# Side-chain replacements in a minibinder for Chemosensory protein A 46a

The starting design was a 63-residue minibinder that laid a strand and a helix against Chemosensory protein A 46a, from the melanogaster group of flies.

Target sequence: MSLELHKVLLVLSIAHSALVRAGLECRIESISKVFGDNETLFEFNFRVIGRQRLLNGTLNFHVDLDDDYEMSNEVLALKDGEWESTSVSARFKTCKYMAVIYDKYFAVSFKDSNIPKGTEACPIKKGEYYARNVEVIADNWAHYAKLGLVRSNMLVRKNNVVYGGFDIVLVLSQKIV

Starting binder sequence: MELKKNLDITFDYDNPDPEDIEKFKKAYEEHSGESSDFLDYLSKDEFFFFLIFFAMDYYSYSR

This is the structural model for those sequences.
Amino acid sequence: MSLELHKVLLVLSIAHSALVRAGLECRIESISKVFGDNETLFEFNFRVIGRQRLLNGTLNFHVDLDDDYEMSNEVLALKDGEWESTSVSARFKTCKYMAVIYDKYFAVSFKDSNIPKGTEACPIKKGEYYARNVEVIADNWAHYAKLGLVRSNMLVRKNNVVYGGFDIVLVLSQKIV
Amino acid sequence: MELKKNLDITFDYDNPDPEDIEKFKKAYEEHSGESSDFLDYLSKDEFFFFLIFFAMDYYSYSR
């Protein structure tokens, strides 16, 4: 069996077991800043605007964001009307997160921004960055996503101390054409 | 009454623990009734993304 045929069969299998790629829509239900434990060095100042529920805001970094810090993601699930930790979390060195996760899954949503991207995104230098009219484009999430509410608590940490982050709630639904 | 533990996985992207990966594969097979072999073909970023969405679904089902 050729490598190309194997890849085609794998892709078809994934698509069949998950949502159709072009059928996923994502709305931002809420976003809030996470403050640091003692001080907030990385401010994520976003608000939801308009009927389309887009994000506008700024990122204000008081020091360089580099691999002295870890990005950690804590996953929450809604159960019987309450948000509870799933006991699943992930952690990344900052530069790996920016080069892979941000670049592949989120950069397209931040097209009207000056947030650094690609392999040269890190370290993210001290400064203020903007993002405008952010719509979460989840086209390449469809293989894995489940419809409904999704909550993620993203933290910037160093030596188990939080220095900032954000808490976001999204609604994933079937796109209507 | 069904006794079901949470996954209790901290996915270290740079140094994934094989025991956590096996725990996830087992939970996936139990939850979905399907083979977990496709996970071996995912890149680490795809694996991470799948894990976070699966965790939400798995947790909601369990309790």
């Amino acid at each position: 069996m050729s490598l190309e045929l194997h890849k085609v069969l794998l892709v078809l299998s994934i698509a069949h077991s998950a949502l159709v790629r072009a059928g996923l829509e994502c709305r931002i239900e809420s976003i809030s800043k996470v403050f640091g434990d003692n001080e907030t060095l990385f401010e994520f100042n976003f608000r939801v605007i308009g009927r389309q529920r887009l994000l506008n805001g700024t990122l204000n970094f008081h020091v360089d964001l580099d691999d002295d810090y870890e990005m950690s993601n804590e996953v929450l699930a809604l159960k019987d009307g309450e948000w509870e930790s799933t006991s699943v979390s992930a952690r990344f060195k900052t530069c790996k997160y920016m080069a892979v996760i941000y670049d592949k899954y989120f950069a397209v949503s931040f097209k009207d921004s000056n947030i650094p991207k690609g392999t040269e995104a890190c370290p993210i230098k001290k400064g203020e960055y903007y993002a405008r009219n952010v719509e979460v484009i989840a086209d390449n999430w469809a293989h894995y996503a489940k419809l409904g509410l999704v909550r993620s608590n993203m933290l910037v940490r160093k030596n188990n101390v939080v220095y900032g982050g954000f808490d976001i709630v999204l609604v994933l639904s079937q796109k209507i054409v | 009454m069904e006794l079901k533990k949470n996954l209790d996985i901290t996915f270290d992207y740079d140094n994934p623990d094989p025991e956590d990966i096996e725990k996830f594969k087992k939970a996936y097979e139990e939850h979905s009734g399907e083979s977990s072999d496709f996970l071996d073909y995912l890149s680490k970023d795809e694996f991470f993304f799948f894990l976070i969405f699966f965790a939400m679904d798995y947790y909601s089902y369990s309790r």

The binder's strand and flanking residues, D8 to Y13, formed backbone hydrogen bonds with target S87, S89 and R91. Its third helix pressed F48, F49, I52, F53 and M56 against a largely nonpolar target surface that included V75, F92, Y105, Y144 and V150. At either end of this patch, binder D45 formed a salt bridge with target K104, and binder Y59 hydrogen-bonded to target E84. All structures and changes in binding were computed, and none was verified experimentally.

Every replacement was made in the binder, and each design was compared with the baseline, the best design up to that point.

## 1. N6K, Y13V and Y59K

Together, N6K, Y13V and Y59K were predicted to diminish binding, so the starting design remained the baseline. Just past the strand, valine lost the backbone hydrogen bond to target R91. In the third helix, lysine kept none of tyrosine's contacts with target A77, K79, E84 and T86, while loop residue K6 only grazed target S87. The binder adopted a different pose, perhaps because several anchors loosened at once.

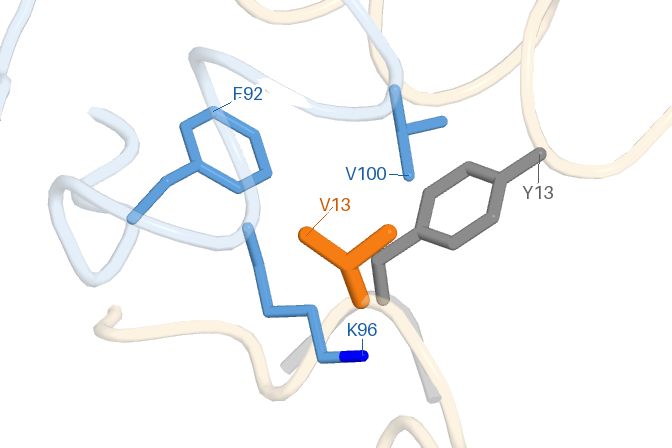
Y13V near target F92, K96 and V100, with the old binder overlaid on the new pose, the old side chain gray, the new one orange and target residues blue. The close-ups each come from a single predicted structure, whose polar contacts are dashed; the description keeps to bonds found in a majority of the models.

## 2. D12E, Y13R and F38Y

The replacements D12E, Y13R and F38Y were predicted to destabilize the complex severely and were dropped. Binder D12 had formed a salt bridge with target R91, and Y13 had rested against target F92 and K96. Second-helix F38 had hardly reached the target. Arginine may have been repelled by the basic target residues, but the variant could not be placed reliably enough to tell.

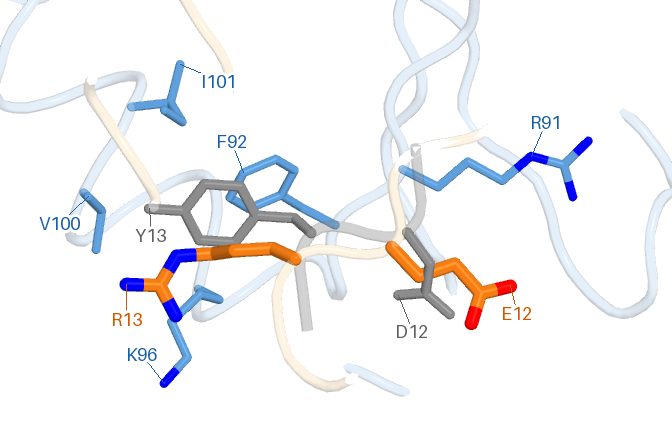
Y13R and D12E with target R91, F92 and K96.

## 3. Y59H and S60R

Pairing Y59H with S60R, late in the third helix, was predicted to boost binding, and this design became the baseline. Histidine preserved tyrosine's contacts, including the hydrogen bond to target E84, and added a backbone hydrogen bond to target K79. The pose shifted, and binder position 60 exchanged a hydrogen bond to the backbone of target L78 for one to that of L149. Either the compact polar ring or arginine's longer reach could have contributed.

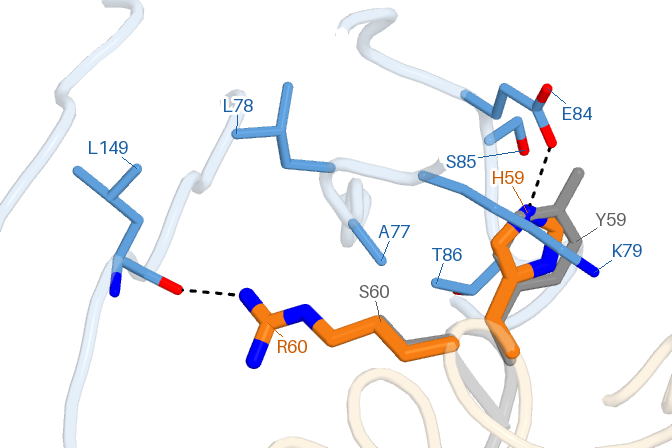
Y59H and S60R with target L78, K79, E84 and L149.

## 4. E46W and F49W

Introducing E46W and F49W into the third helix was predicted to be harmful, and neither was kept. Both original side chains had touched target Y144, glutamate through a hydrogen bond, whereas both tryptophans met target A142 instead. The pose shifted and binder F53 left target V150, suggesting that the added bulk unseated the helix.

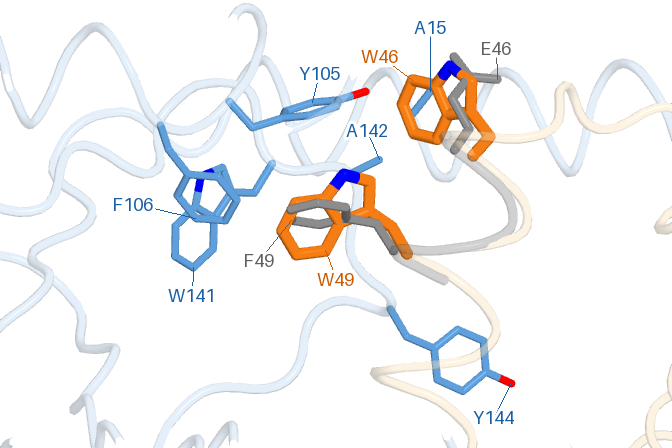
F49W and E46W with target Y105, W141, A142 and Y144.

## 5. F11G and E46R

Binding was predicted to diminish sharply with F11G and E46R, which were discarded. No trustworthy pose emerged. In the baseline, strand residue F11 had paired with the backbone of target S89 and R91 and covered A90, while binder E46 had hydrogen-bonded to target Y144. Glycine's flexibility may have loosened the strand, although the charge reversal could also have mattered.

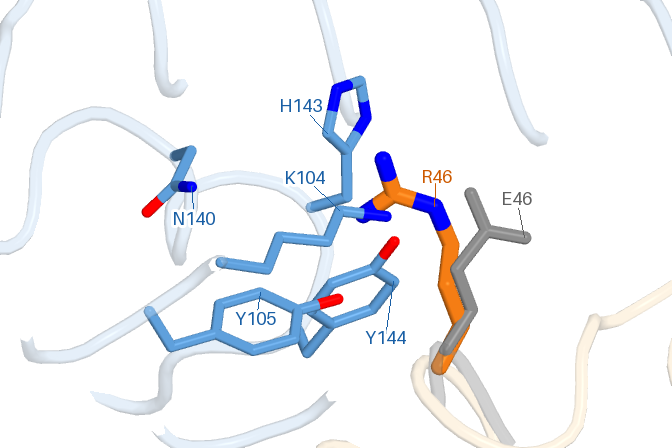
E46R near target K104, Y105 and Y144, with the variant overlaid on the earlier design's pose.

## 6. F53Y and A55E

The third-helix replacements F53Y and A55E were predicted to destabilize the complex, leaving the baseline unchanged. Phenylalanine had contacted target Y144, A145, V150 and L172, of which tyrosine retained only A145. Glutamate lay against target A77 rather than alanine's partner V88, and binder D45 lost its salt bridge to target K104. Added polarity plausibly suited these nonpolar contacts poorly.

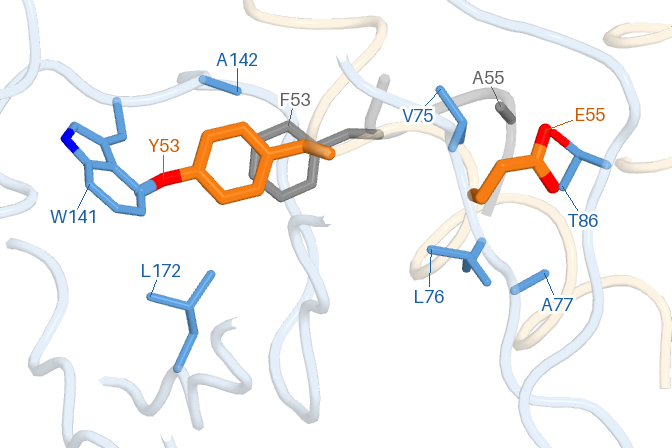
F53Y and A55E with target V75, A77, W141 and L172.

## 7. I52L and M56F

I52L and M56F, midway along the third helix, were predicted to be harmless but brought no gain and were not adopted. Both positions left target V75, leucine for target N73 and phenylalanine for target T86, and binder H59 no longer rested on target K79. The new contacts may have roughly offset those lost.

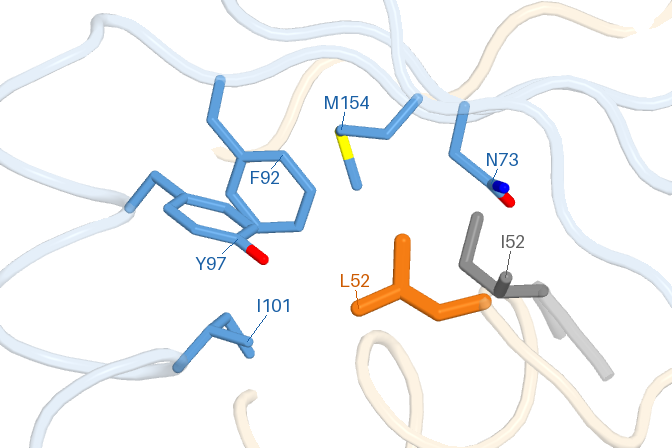
I52L near target N73, F92 and I101, with the old binder overlaid on the new pose.

## 8. D8N and F50T

The combination of D8N and F50T was predicted to stabilize the complex and was carried forward. In the loop before the strand, asparagine maintained the backbone pairing with target S87. In the third helix, threonine only brushed target Y144, on which phenylalanine had leaned. Elsewhere, binder A55 reached target T86, and binder S62 gained a backbone hydrogen bond to target K79, so the benefit may have come indirectly from how the helix settled.

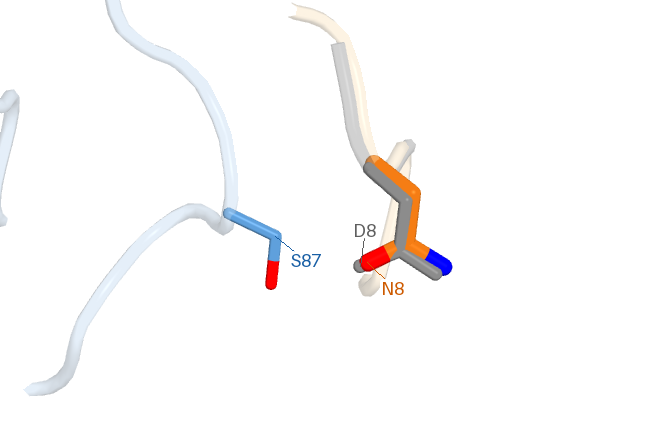
D8N beside target S87.

## 9. Y13L, I52L and M56V

A design carrying Y13L, I52L and M56V was predicted to diminish binding and was set aside. Binder L13 held target R91 and F92 but lost K96, and the shorter V56 no longer reached target V150. Binder D12, D14 and H59 also lost packing contacts. These losses apparently outweighed a new contact from L52 to target S89 and a salt bridge from D14 to target K96.

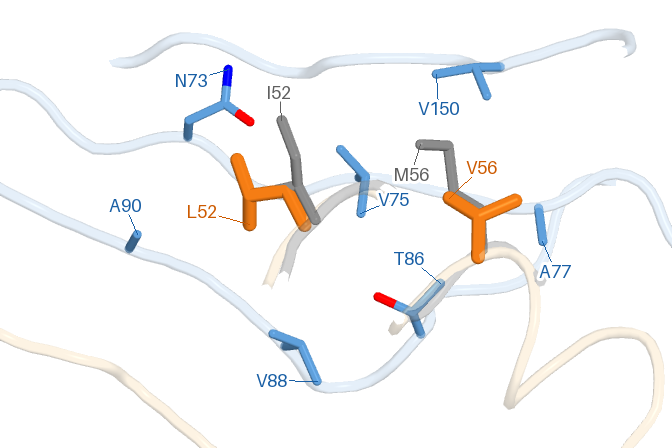
M56V and I52L with target V75, A77 and V150.

## 10. Y41R, F48M and I52L

Y41R, F48M and I52L were predicted to be helpful as a group and entered the baseline. Methionine retained phenylalanine's contacts with target A90, F92 and I101, though not N73. Leucine kept target V75 and added S89 and A90, while binder Y13 and F49 both reached target I101. Second-helix position 41 had no persistent target contact before or after. Closer nonpolar packing was a plausible explanation, but no single replacement could be credited.

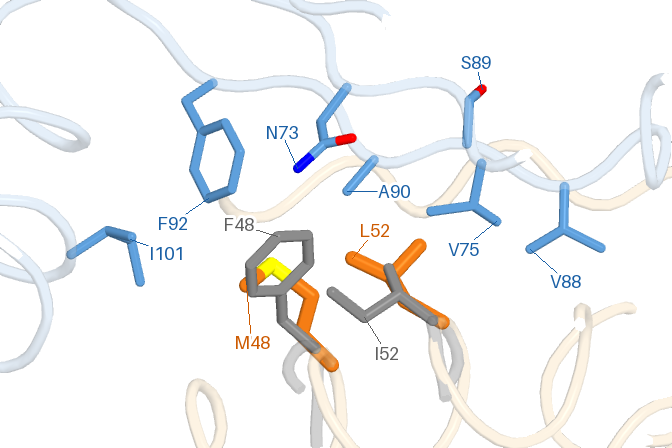
F48M and I52L with target V75, S89, A90, F92 and I101.

## 11. L39I, F53L and M56V

Combining L39I, F53L and M56V was predicted to destabilize the complex greatly, and the baseline stood. Leucine at position 53 lost target Y144, V150 and L172, touching W141 and A145, while valine gave up target V75 and V150. The pose shifted, and binder N8 lost its hydrogen bond to target S87. Second-helix position 39 made no lasting target contact in either form, so any effect there was presumably indirect.

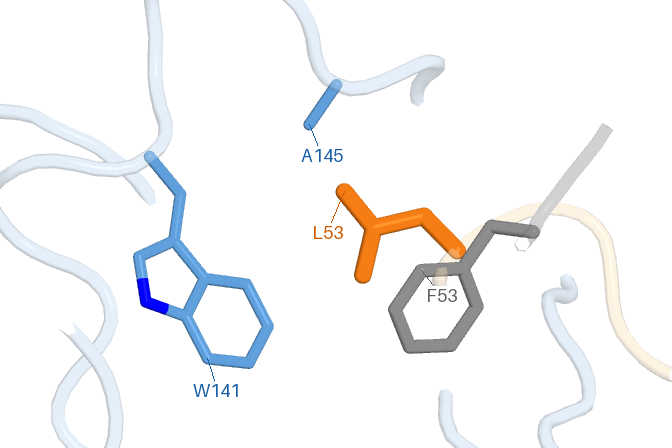
F53L near target W141 and A145, with the old binder overlaid on the new pose.

## 12. D14S and F53E

D14S with F53E was predicted to be harmful and was not retained. Serine removed the binder loop's salt bridge to target K96. Glutamate hydrogen-bonded to the backbone of target A145 and K146 but abandoned V150 and L172, and binder F49 lost target I101 and F106. The new polar bonds seemingly did not repay the lost charge pair and nonpolar packing.

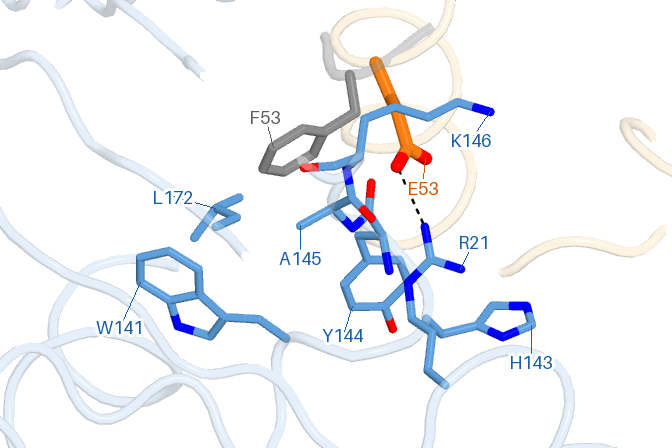
F53E with target Y144, A145, K146 and L172.

## 13. L51F and A55D

In the third helix, L51F and A55D were predicted to diminish binding drastically and were rejected. Both original residues had rested on target V88. Phenylalanine stayed there and added target S89, but aspartate formed a salt bridge with target K146 in a shifted pose, and binder L52 lost target V75. As in design 6, an acid at position 55 left target V88, suggesting that this site favored a small nonpolar partner.

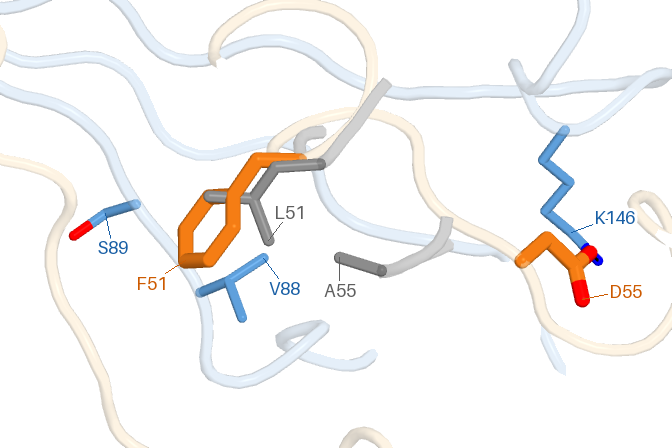
A55D and L51F near target V88, S89 and K146, with the old binder overlaid on the new pose.

## 14. Y13L and M56V

Predicted binding was essentially unchanged by Y13L and M56V, so the baseline was kept. Leucine reproduced tyrosine's backbone bond to target R91 and its contacts with F92, K96 and I101. Valine held target V75 and traded V150 for A77. Design 9 had the same residues at positions 13, 52 and 56 but lacked R41 and M48, so their effect appeared to depend on context.

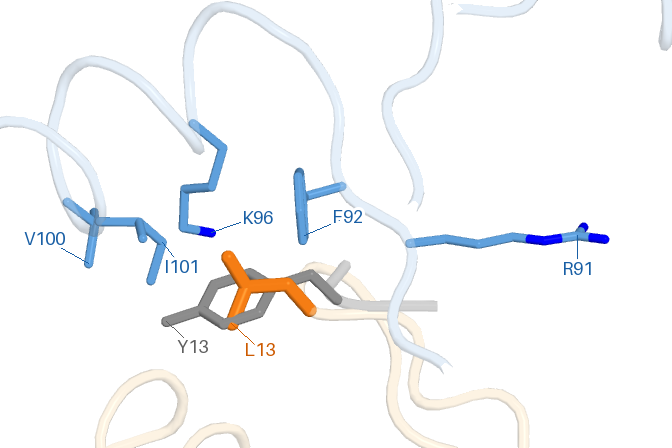
Y13L with target R91, F92, K96 and I101.

## 15. N6P and M56V

N6P and M56V were predicted to be harmless, without displacing the baseline. Binder loop position 6 only skimmed target S87 as either asparagine or proline. Valine preserved methionine's contacts with target V75 and V150 and added A77, suggesting that a shorter nonpolar side chain could serve here.

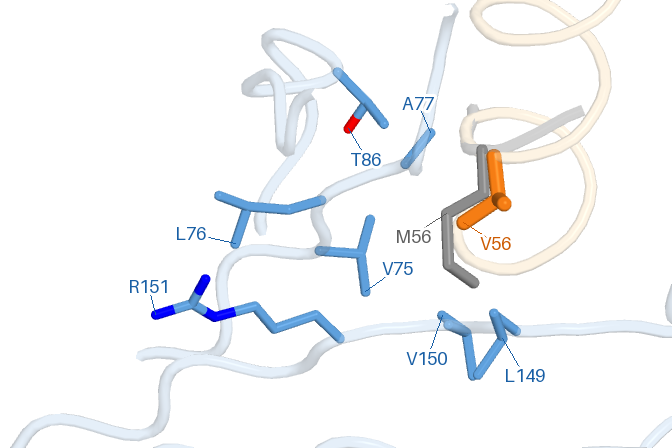
M56V with target V75, A77 and V150.

## 16. Y13L and F47I

The pair Y13L and F47I was predicted neither to stabilize nor to destabilize the complex and was not carried forward. Leucine again matched tyrosine's contacts with target R91, F92, K96 and I101, implying that the aromatic ring was dispensable. Third-helix position 47 made no consistent target contact with either side chain.

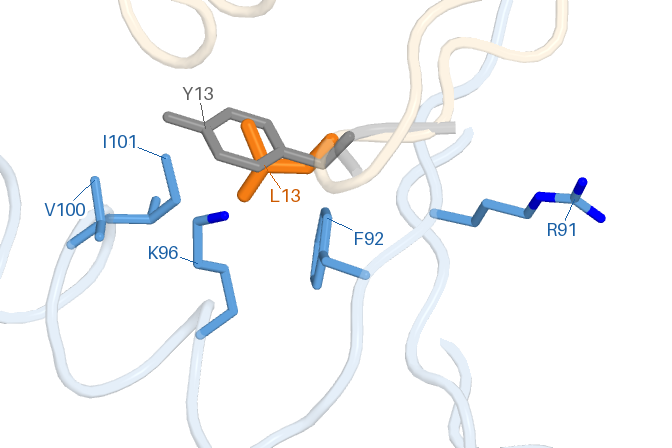
Y13L beside target F92, K96, V100 and I101.

## 17. Y13L, F53L and M56V

Y13L, F53L and M56V together were predicted to be neutral, and the baseline remained. Binder L13 and V56 preserved their predecessors' contacts, but L53 only grazed target W141, Y144 and L172. New contacts from binder Y28 to target Y144 and binder L42 to target H143 may have compensated. Design 11 shared F53L and M56V, so its large predicted loss could not be assigned to that pair alone.

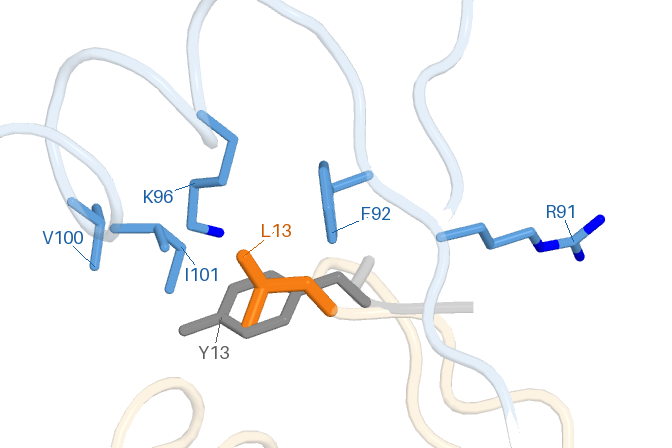
Y13L among target R91, F92, K96 and I101.

## 18. F53Y and R60E

Little change in binding was predicted for F53Y with R60E, and neither was adopted. Tyrosine kept target Y144 and L172, exchanging A145 and V150 for K146. Binder R60 had been only loosely engaged, whereas glutamate formed a salt bridge with target K146 and a hydrogen bond to the backbone of target L78. Tyrosine may therefore have been tolerated, or its cost masked by these bonds.

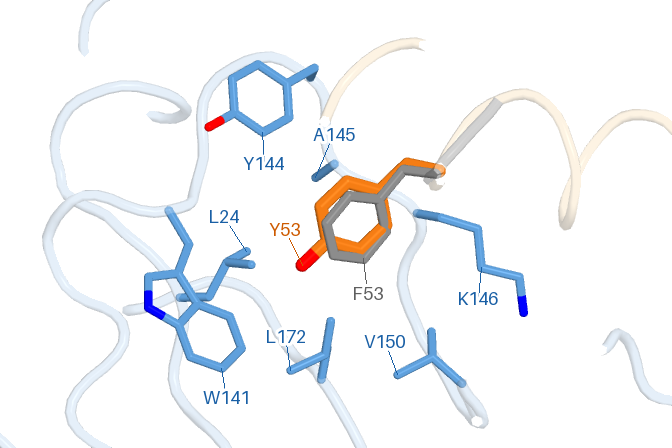
F53Y with target Y144, K146, V150 and L172.

## The best design and what the predictions favored

Design 10 was the best overall and was predicted to bind far better than the starting design. It carried D8N, Y41R, F48M, F50T, I52L, Y59H and S60R.

Final binder sequence: MELKKNLNITFDYDNPDPEDIEKFKKAYEEHSGESSDFLDRLSKDEFMFTLLFFAMDYHRYSR

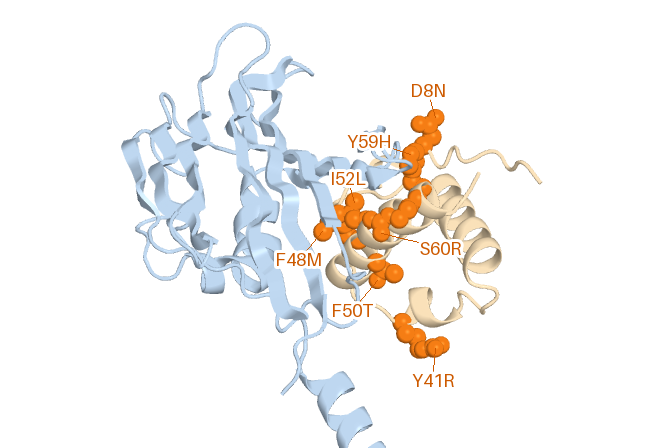
The whole final complex, with the target pale blue, the binder pale orange and side chains that differ from the start shown as orange spheres.

Because replacements always came in groups, preferences at single positions remained inferences. The predictions favored an intact binder strand paired with target S87 to R91, with binder F11 over target A90 and binder D12 opposite target R91. Position 13 accepted tyrosine or, in the final background, leucine.

In the binder's third helix, they favored a nonpolar face: M48 and F49 toward target F92, I101 and Y105, L52 and methionine or valine at 56 toward target V75, and L51 and a small A55 on target V88. Phenylalanine at 53 most fully covered the target patch around V150 and L172, although leucine and tyrosine were tolerated in some combinations. Polar residues secured the edges, with binder D14, D45, E46 and H59 meeting target K96, K104, Y144 and E84, respectively.

The predictions disfavored designs with acids at binder positions 53 or 55, paired tryptophans at 46 and 49, glycine in the strand, or basic side chains at 13, 46 or 59. A new salt bridge or hydrogen bond was generally not expected to help when it came at the expense of the nonpolar face.